Q: The target is a cytosolic protein from Borrelia, possibly a single domain of it: MSTRERLASMADRMIGRFREESYFRFYKGTYSHDDEFESPEINFDKNNYTQFVGIIIDISPQELVKINDSNIYDLENLSKLYTNAEINFEIKDRVSLEGSFFEIIKIDSSVGYKTLILRGLEWR

The starting design is a 72-residue minibinder: SELERALARTRGFLRWIADAQAKVRREVKSRAKKRQALEDVRKLRELLQVVERLLEEEIARERARRGGGPPQ

Predicted starting complex, target first:
């Protein structure tokens, strides 16, 4: 077993063992194709989701200091999600857990898993 | 307790990660591949440390909830 395979196996084991009891839901955004002068609108369907597992934690003040992405202006209500799901996550896609909704604002890939930075979201 | 056993296992994985880091430094010759491998190891260590912290907090909460004075 190669080192990369061992890393992936360990990540899979950790996430599978310490996952949240509830499933996360992933909502893929679809963009309107109206070319009339406006930026595309992203649309979501609460009834169209993929379930997945992961570990979610609040982002500590120490980790907030290390976030140097200038596009993250509101550091309130941020969470970090670790997942080994084979889902093509993209920034601005949405996630839910137990009735709470989140927007994906950053994605970091590693061997066998991904880390998502999530911002709390009111989704009417 | 089951939580303490899980914590010990997680710490065992952290020791394995330290050995993996040393192995990468010693055996991977390409600078680019070594850098990538060390980054992969570092990211997994961070996940293991998150798990370690979650277990430590849960154990502490359980002890505080049950922490009264000694039996009379």
């Amino acid at each position: 077993m190669s080192t990369r395979e061992r890393l992936a196996s360990m990540a899979d084991r950790m996430i599978g063992r310490f996952r949240e009891e509830s499933y996360f839901r992933f909502y893929k955004g679809t963009y309107s194709h109206d070319d009339e002068f406006e930026s595309p609108e992203i649309n979501f369907d609460k009834n169209n989701y993929t379930q997945f597992v992961g570990i979610i934690i609040d982002i500590s003040p120490q980790e907030l200091v290390k976030i140097n992405d200038s596009n993250i202006y509101d550091l309130e209500n941020l969470s970090k999600l670790y997942t080994n799901a084979e889902i093509n996550f993209e920034i601005k896609d949405r996630v839910s857990l137990e009735g709470s909704f989140f927007e994906i604002i950053k994605i970091d890939s590693s061997v066998g898993y991904k880390t998502l930075i999530l911002r709390g979201l009111e989704w009417r | 307790s089951e939580l303490e056993r899980a914590l010990a296992r997680t710490r065992g994985f952290l020791r394995w990660i330290a050995d993996a880091q040393a192995k990468v430094r010693r055996e991977v010759k390409s600078r680019a591949k070594k850098r990538q491998a060390l980054e992969d190891v570092r990211k997994l260590r961070e996940l293991l440390q998150v798990v370690e912290r979650l277990l430590e907090e849960e154990i502490a909460r359980e002890r505080a909830r049950r922490g009264g004075g000694p039996p009379q």

How does it sit on the target?

A: Every structure and outcome here is a computed prediction, not an experimental measurement. Two binder helices form the interface. From the first, Phe13, Trp16 and Ile17 gather around target Met10. From the second, Val41, Leu44, Leu47, Leu48, Val51 and Leu55 follow a nonpolar stripe on the same target helix, running from Leu7 to Phe18. Binder Asp40 and Lys43 form salt bridges with target Arg4 and Asp108, respectively.

Q: What does Val50Thr do in the binder's second helix?

A: Predicted binding is weaker. Val50 rests against Ile57 and Tyr82 on the target's strands, while the threonine candidate cannot be placed reliably. Threonine has nearly the same shape as valine, so the likely cost is putting a hydroxyl against a nonpolar patch.

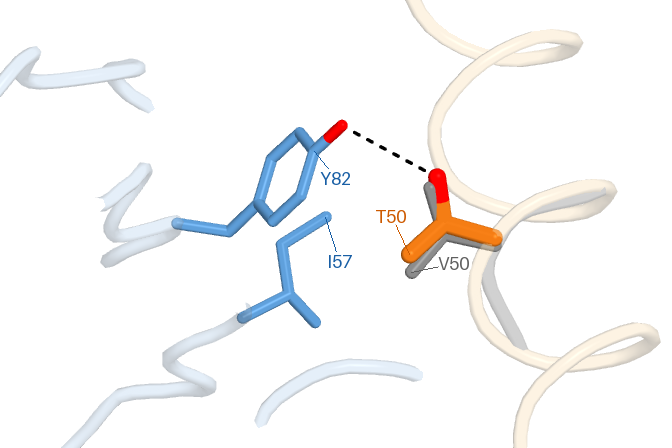
Val50Thr is shown with the old side chain in gray, the new one in orange, and target Ile57 and Tyr82 in blue. Here and below, any dashes link polar atoms that lie close in one sampled model; the text counts only contacts that most of the models share.

Q: And Asp40Gln, earlier in that helix?

A: It scores below the current lead, still the starting design. Asp40 pairs with target Arg4 and touches Val111 in a target loop. With glutamine the binding arrangement is uncertain, and the missing negative charge is a plausible cause.

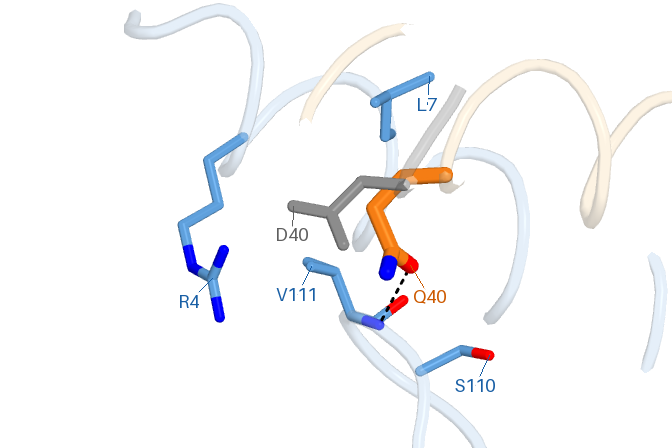
Asp40Gln is shown with target Arg4, Leu7, Ser110 and Val111.

Q: How does Lys43Phe fare, one turn along?

A: This candidate underperforms in silico. Besides pairing with target Asp108, Lys43 hydrogen-bonds to the backbone of target Ser109 and lies against Ser110, while its own backbone bonds to target Tyr113. Phenylalanine cannot supply the polar side-chain interactions, which may explain why no dependable placement emerges.

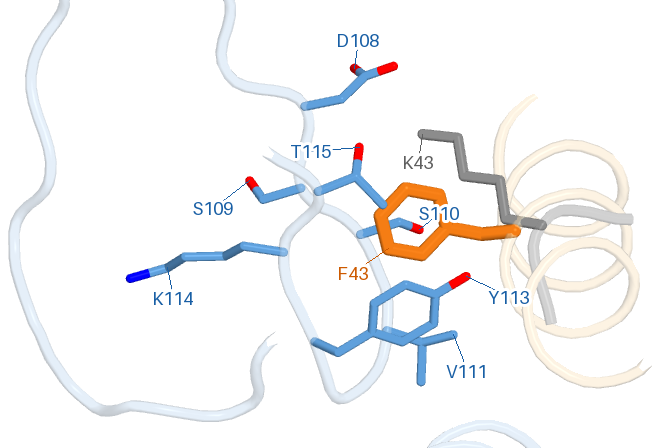
Lys43Phe appears among target residues including Asp108, Ser109, Ser110 and Tyr113.

Q: What about Asp40Leu?

A: Predicted binding is weaker than the current lead's. Leucine could in principle suit target Val111, but it has no charge to offer Arg4, and the modelled complex is unreliable. Together with glutamine, this suggests that neutral side chains suit the position poorly, whether polar or oily.

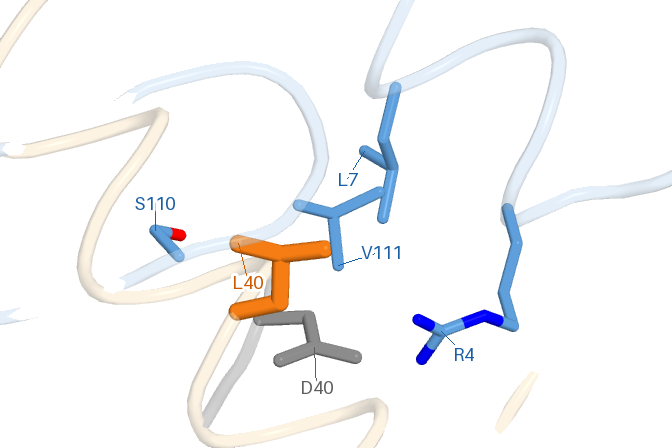
Asp40Leu is laid onto the earlier design's pose beside target Arg4, Leu7, Ser110 and Val111.

Q: What happens with Leu48Asp in the second helix?

A: It scores below the current lead. Leu48 lies against target Met14, and with aspartate there the binder has no clear seat. A carboxylate probably pays too much to shed its water beside this nonpolar side chain.

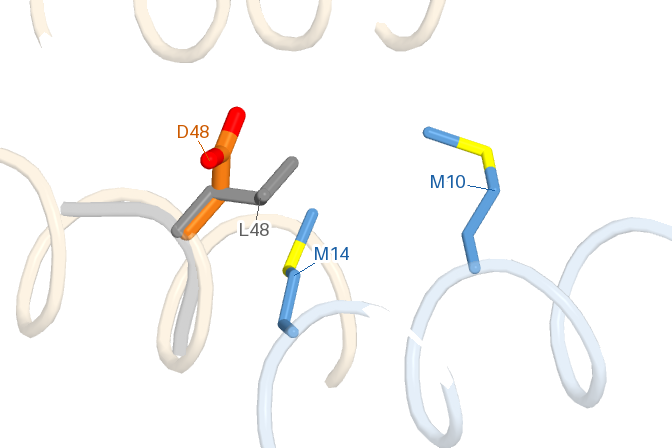
Leu48Asp is drawn with target Met10 and Met14.

Q: And next door, Leu47Met?

A: Modelled binding weakens. Leu47 sits between the target's helix and strands, touching Ala11, Ile15, Tyr82 and Tyr113. The methionine candidate's position is too uncertain to assign contacts. Both residues are nonpolar, so the pocket seems to select for shape as well.

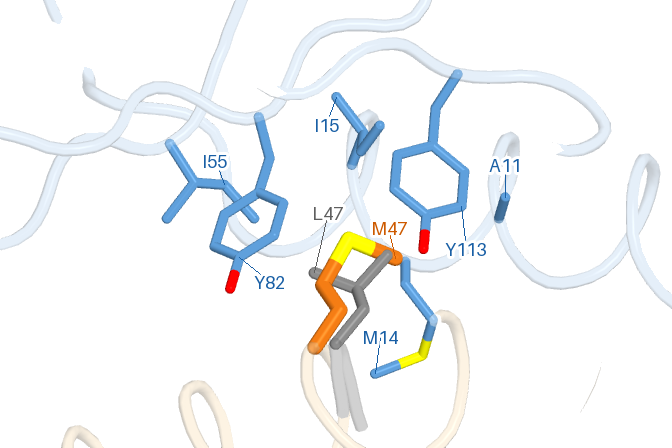
Leu47Met is shown with target Ala11, Met14, Ile15, Ile55, Tyr82 and Tyr113.

Q: In the binder's first helix, what does Phe13Asn do?

A: It scores about level with the current lead and is not kept. Phenylalanine touches target Met10 and Met14, whereas asparagine reaches only Met10. The aromatic ring therefore appears dispensable here.

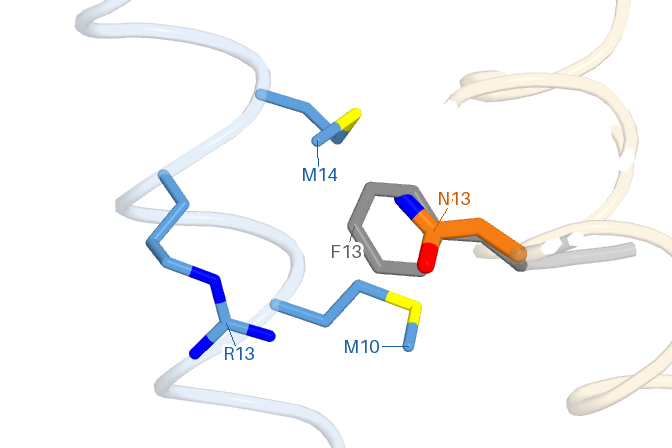
Phe13Asn appears beside target Met10, Arg13 and Met14.

Q: How about Ile17Trp, a turn further on?

A: The substitution underperforms in silico. Ile17 leans on target Met10, and the tryptophan candidate settles into no trustworthy arrangement. Its much larger ring may crowd the space against the target helix.

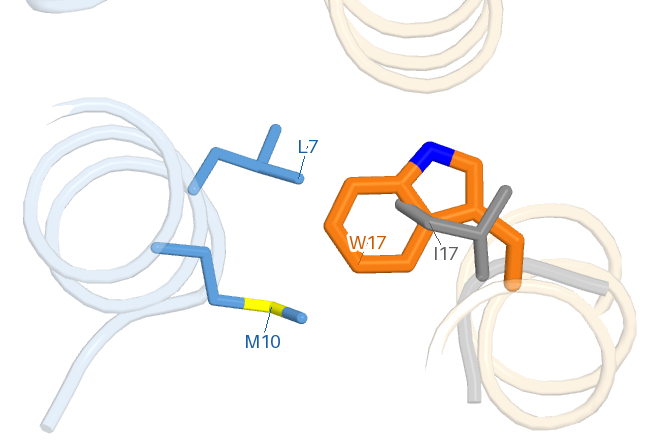
Ile17Trp is drawn with target Leu7 and Met10.

Q: What comes of Asp40Glu?

A: Predicted binding is essentially unchanged, so Asp40 stays. Glutamate gives up the salt bridge with target Arg4, but still touches Val111 and adds a hydrogen bond to its backbone. Elsewhere, binder Leu44 gains a backbone hydrogen bond to target Tyr113, and binder Lys43 loses contact with target Ser110. Negative charge at position 40 may matter more than that particular salt bridge.

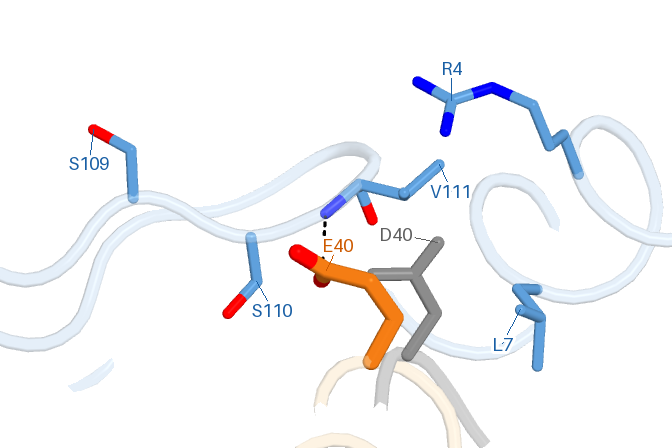
Asp40Glu is shown with target Arg4, Leu7, Ser109, Ser110 and Val111.

Q: And Leu44Gly, in the second helix?

A: Predicted binding is stronger, and this candidate becomes the current lead. Leucine presses against target Leu7, Met10 and Ala11, while glycine only grazes Leu7, Met10 and Tyr113. Binder Trp16 also loses contact with target Met10, as does binder Val41 with target Leu7. These losses do not explain the gain, though removing bulk might let the helices settle more comfortably.

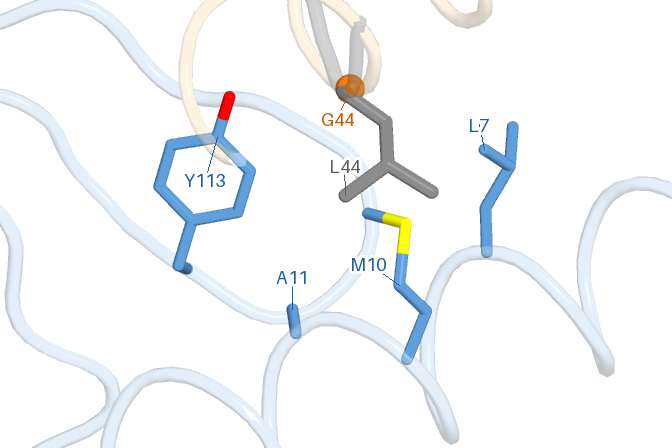
Leu44Gly appears with target Leu7, Met10, Ala11 and Tyr113.

Q: With Gly44 in place, what does Phe13Asp do?

A: It outperforms the current lead in silico and is carried forward. In this background, Phe13 touches target Arg13 and Met14. Aspartate instead forms a salt bridge with that arginine and touches target Met10, which binder Trp16 also regains. Charge pairing is a likely benefit, although the neutral asparagine candidate still has Leu44 and so is an imperfect comparison.

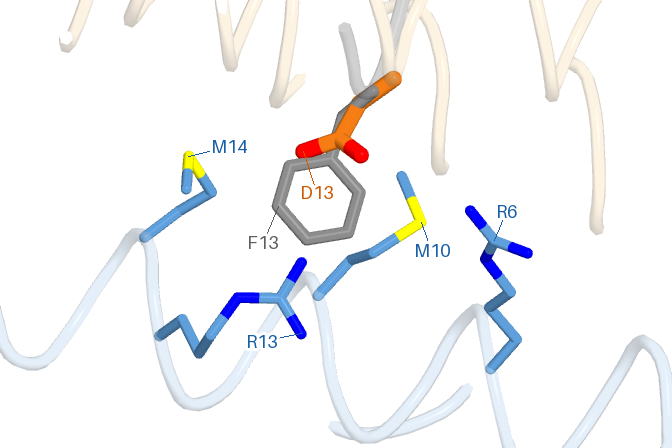
Phe13Asp is drawn with target Arg6, Met10, Arg13 and Met14.

Q: What about Glu58Met, far along the second helix?

A: It scores above the current lead and takes its place. Glutamate has no lasting contact with the target, whereas methionine brushes target Phe18, perhaps extending the nonpolar face. Binder Asp13 also gains a salt bridge with target Arg6, so the benefit need not be wholly local.

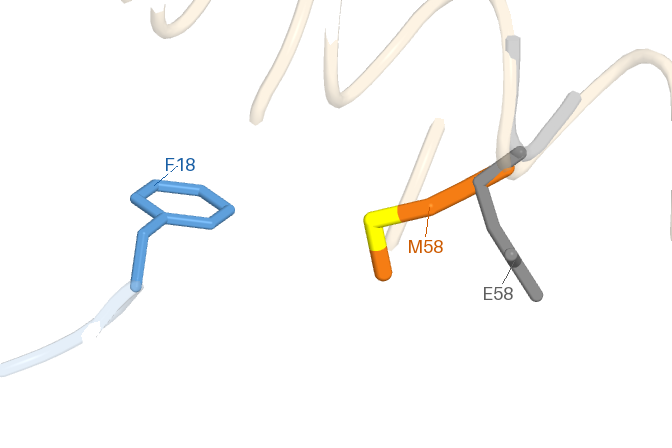
Glu58Met is shown beside target Phe18.

Q: How does Val51Leu fare on that same face?

A: Predicted binding is far weaker. Both side chains touch target Met14 and Phe18, but the candidate loses a salt bridge between binder Glu46 and target Lys80. The longer leucine may nudge the helix out of position, though the contacts do not clearly account for so large a drop.

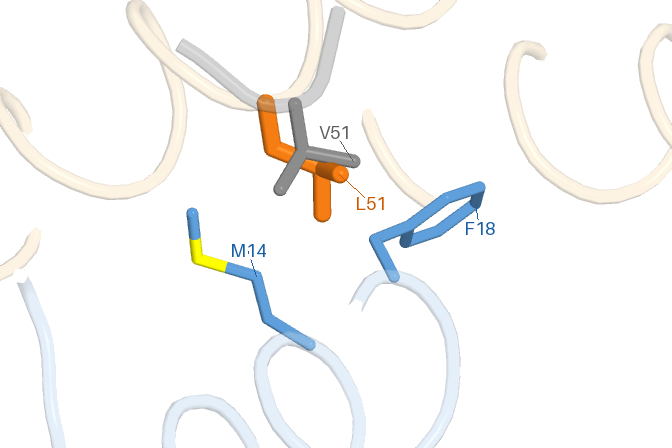
Val51Leu appears with target Met14 and Phe18.

Q: And Trp16Tyr in the first helix?

A: This candidate scores far below the current lead. Tryptophan spans target Thr3, Arg6, Leu7 and Met10, while tyrosine keeps only Arg6. Binder Asp13 loses its salt bridge with target Arg6, and binder Ile17 shifts from target Leu7 to Met10. A single ring apparently cannot cover this stretch of helix as the broad indole does.

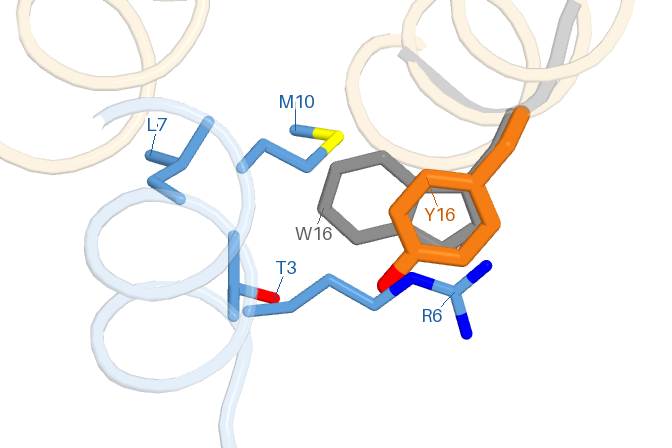
Trp16Tyr is drawn with target Thr3, Arg6, Leu7 and Met10.

Q: What does Leu48Ala do in the second helix?

A: It strengthens predicted binding and joins the current lead. Leucine here touches target Met10 and Met14, and alanine retains Met14. Binder Asp13 gains contact with target Met14 but loses its bridge to Arg6, binder Ile17 trades target Leu7 for Met10, and binder Leu47 reaches target Ile15. A small nonpolar residue may allow a closer fit without the burial cost suspected for aspartate.

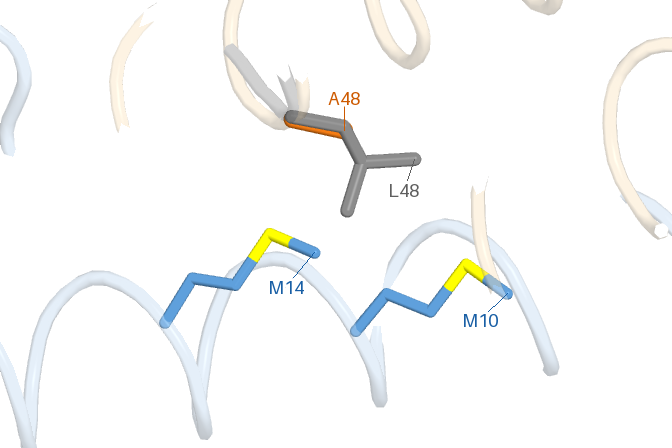
Leu48Ala is shown with target Met10 and Met14.

Q: Beside it, how does Leu47Val do?

A: It underperforms the current lead in silico. Valine keeps target Ala11, Tyr82 and Tyr113 but loses Met14 and Ile15, while binder Ile17 regains target Leu7. Valine seems too short and methionine perhaps too flexible, suggesting that the pocket favors leucine's combination of reach and branching.

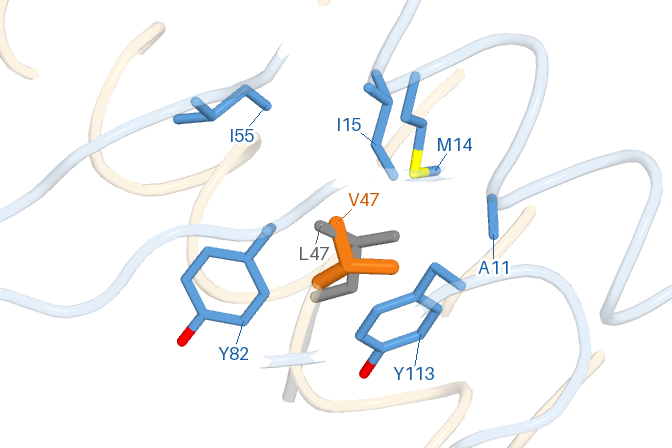
Leu47Val appears among target Ala11, Met14, Ile15, Ile55, Tyr82 and Tyr113.

Q: And Ile17Val in the first helix?

A: Predicted binding stays about the same, and Ile17 is retained. Either residue touches target Met10, so isoleucine's extra carbon appears to add little.

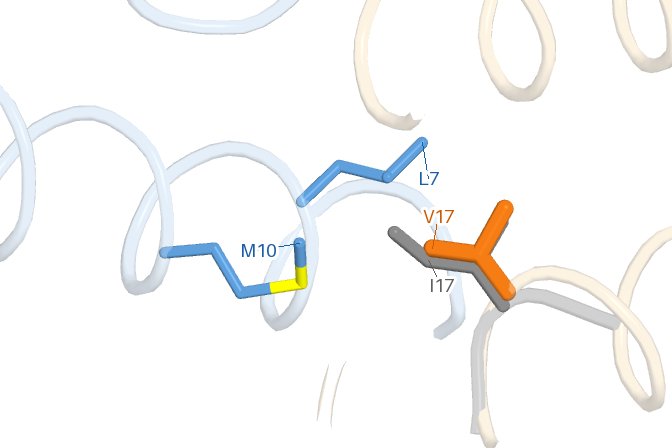
Ile17Val is drawn with target Leu7 and Met10.

Q: Which design ranks highest overall?

A: The one carrying Phe13Asp, Leu44Gly, Leu48Ala and Glu58Met. Its predicted binding is far stronger than the starting design's, and its interface is modelled with confidence.

Its sequence is: SELERALARTRGDLRWIADAQAKVRREVKSRAKKRQALEDVRKGRELAQVVERLLEEMIARERARRGGGPPQ

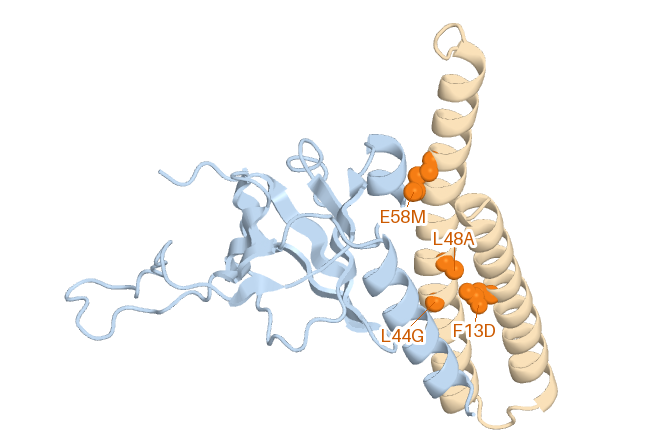
The whole final complex shows the target in pale blue and the binder in pale orange, with side chains that differ from the start as orange spheres.

Q: So what does this target want from a binder?

A: The predictions favor a closely fitted nonpolar face bordered by complementary charges. On the binder, that means a broad Trp16 over the start of the target helix, Leu47 in the pocket between helix and strands, Val50 against target Ile57 and Tyr82, and a compact Val51 against target Met14 and Phe18. Binder Leu55 and, lightly, Met58 also meet that phenylalanine. More bulk is not always favored: Gly44 and Ala48 score above leucines, and either isoleucine or valine serves at 17.

Around this core, the predictions favor binder Asp13 facing target Arg13, an acidic residue at 40 near target Arg4 and Val111, and binder Lys43 facing target Asp108. Binder Glu46 also pairs with target Lys80, though no substitution tests it directly.

They disfavor neutralizing binder positions 40 or 43, putting polar groups at 48 or 50, reshaping Leu47, and placing a large ring at 17. The steepest predicted losses come from enlarging Val51 to leucine and shrinking Trp16 to tyrosine, although both substitutions look conservative.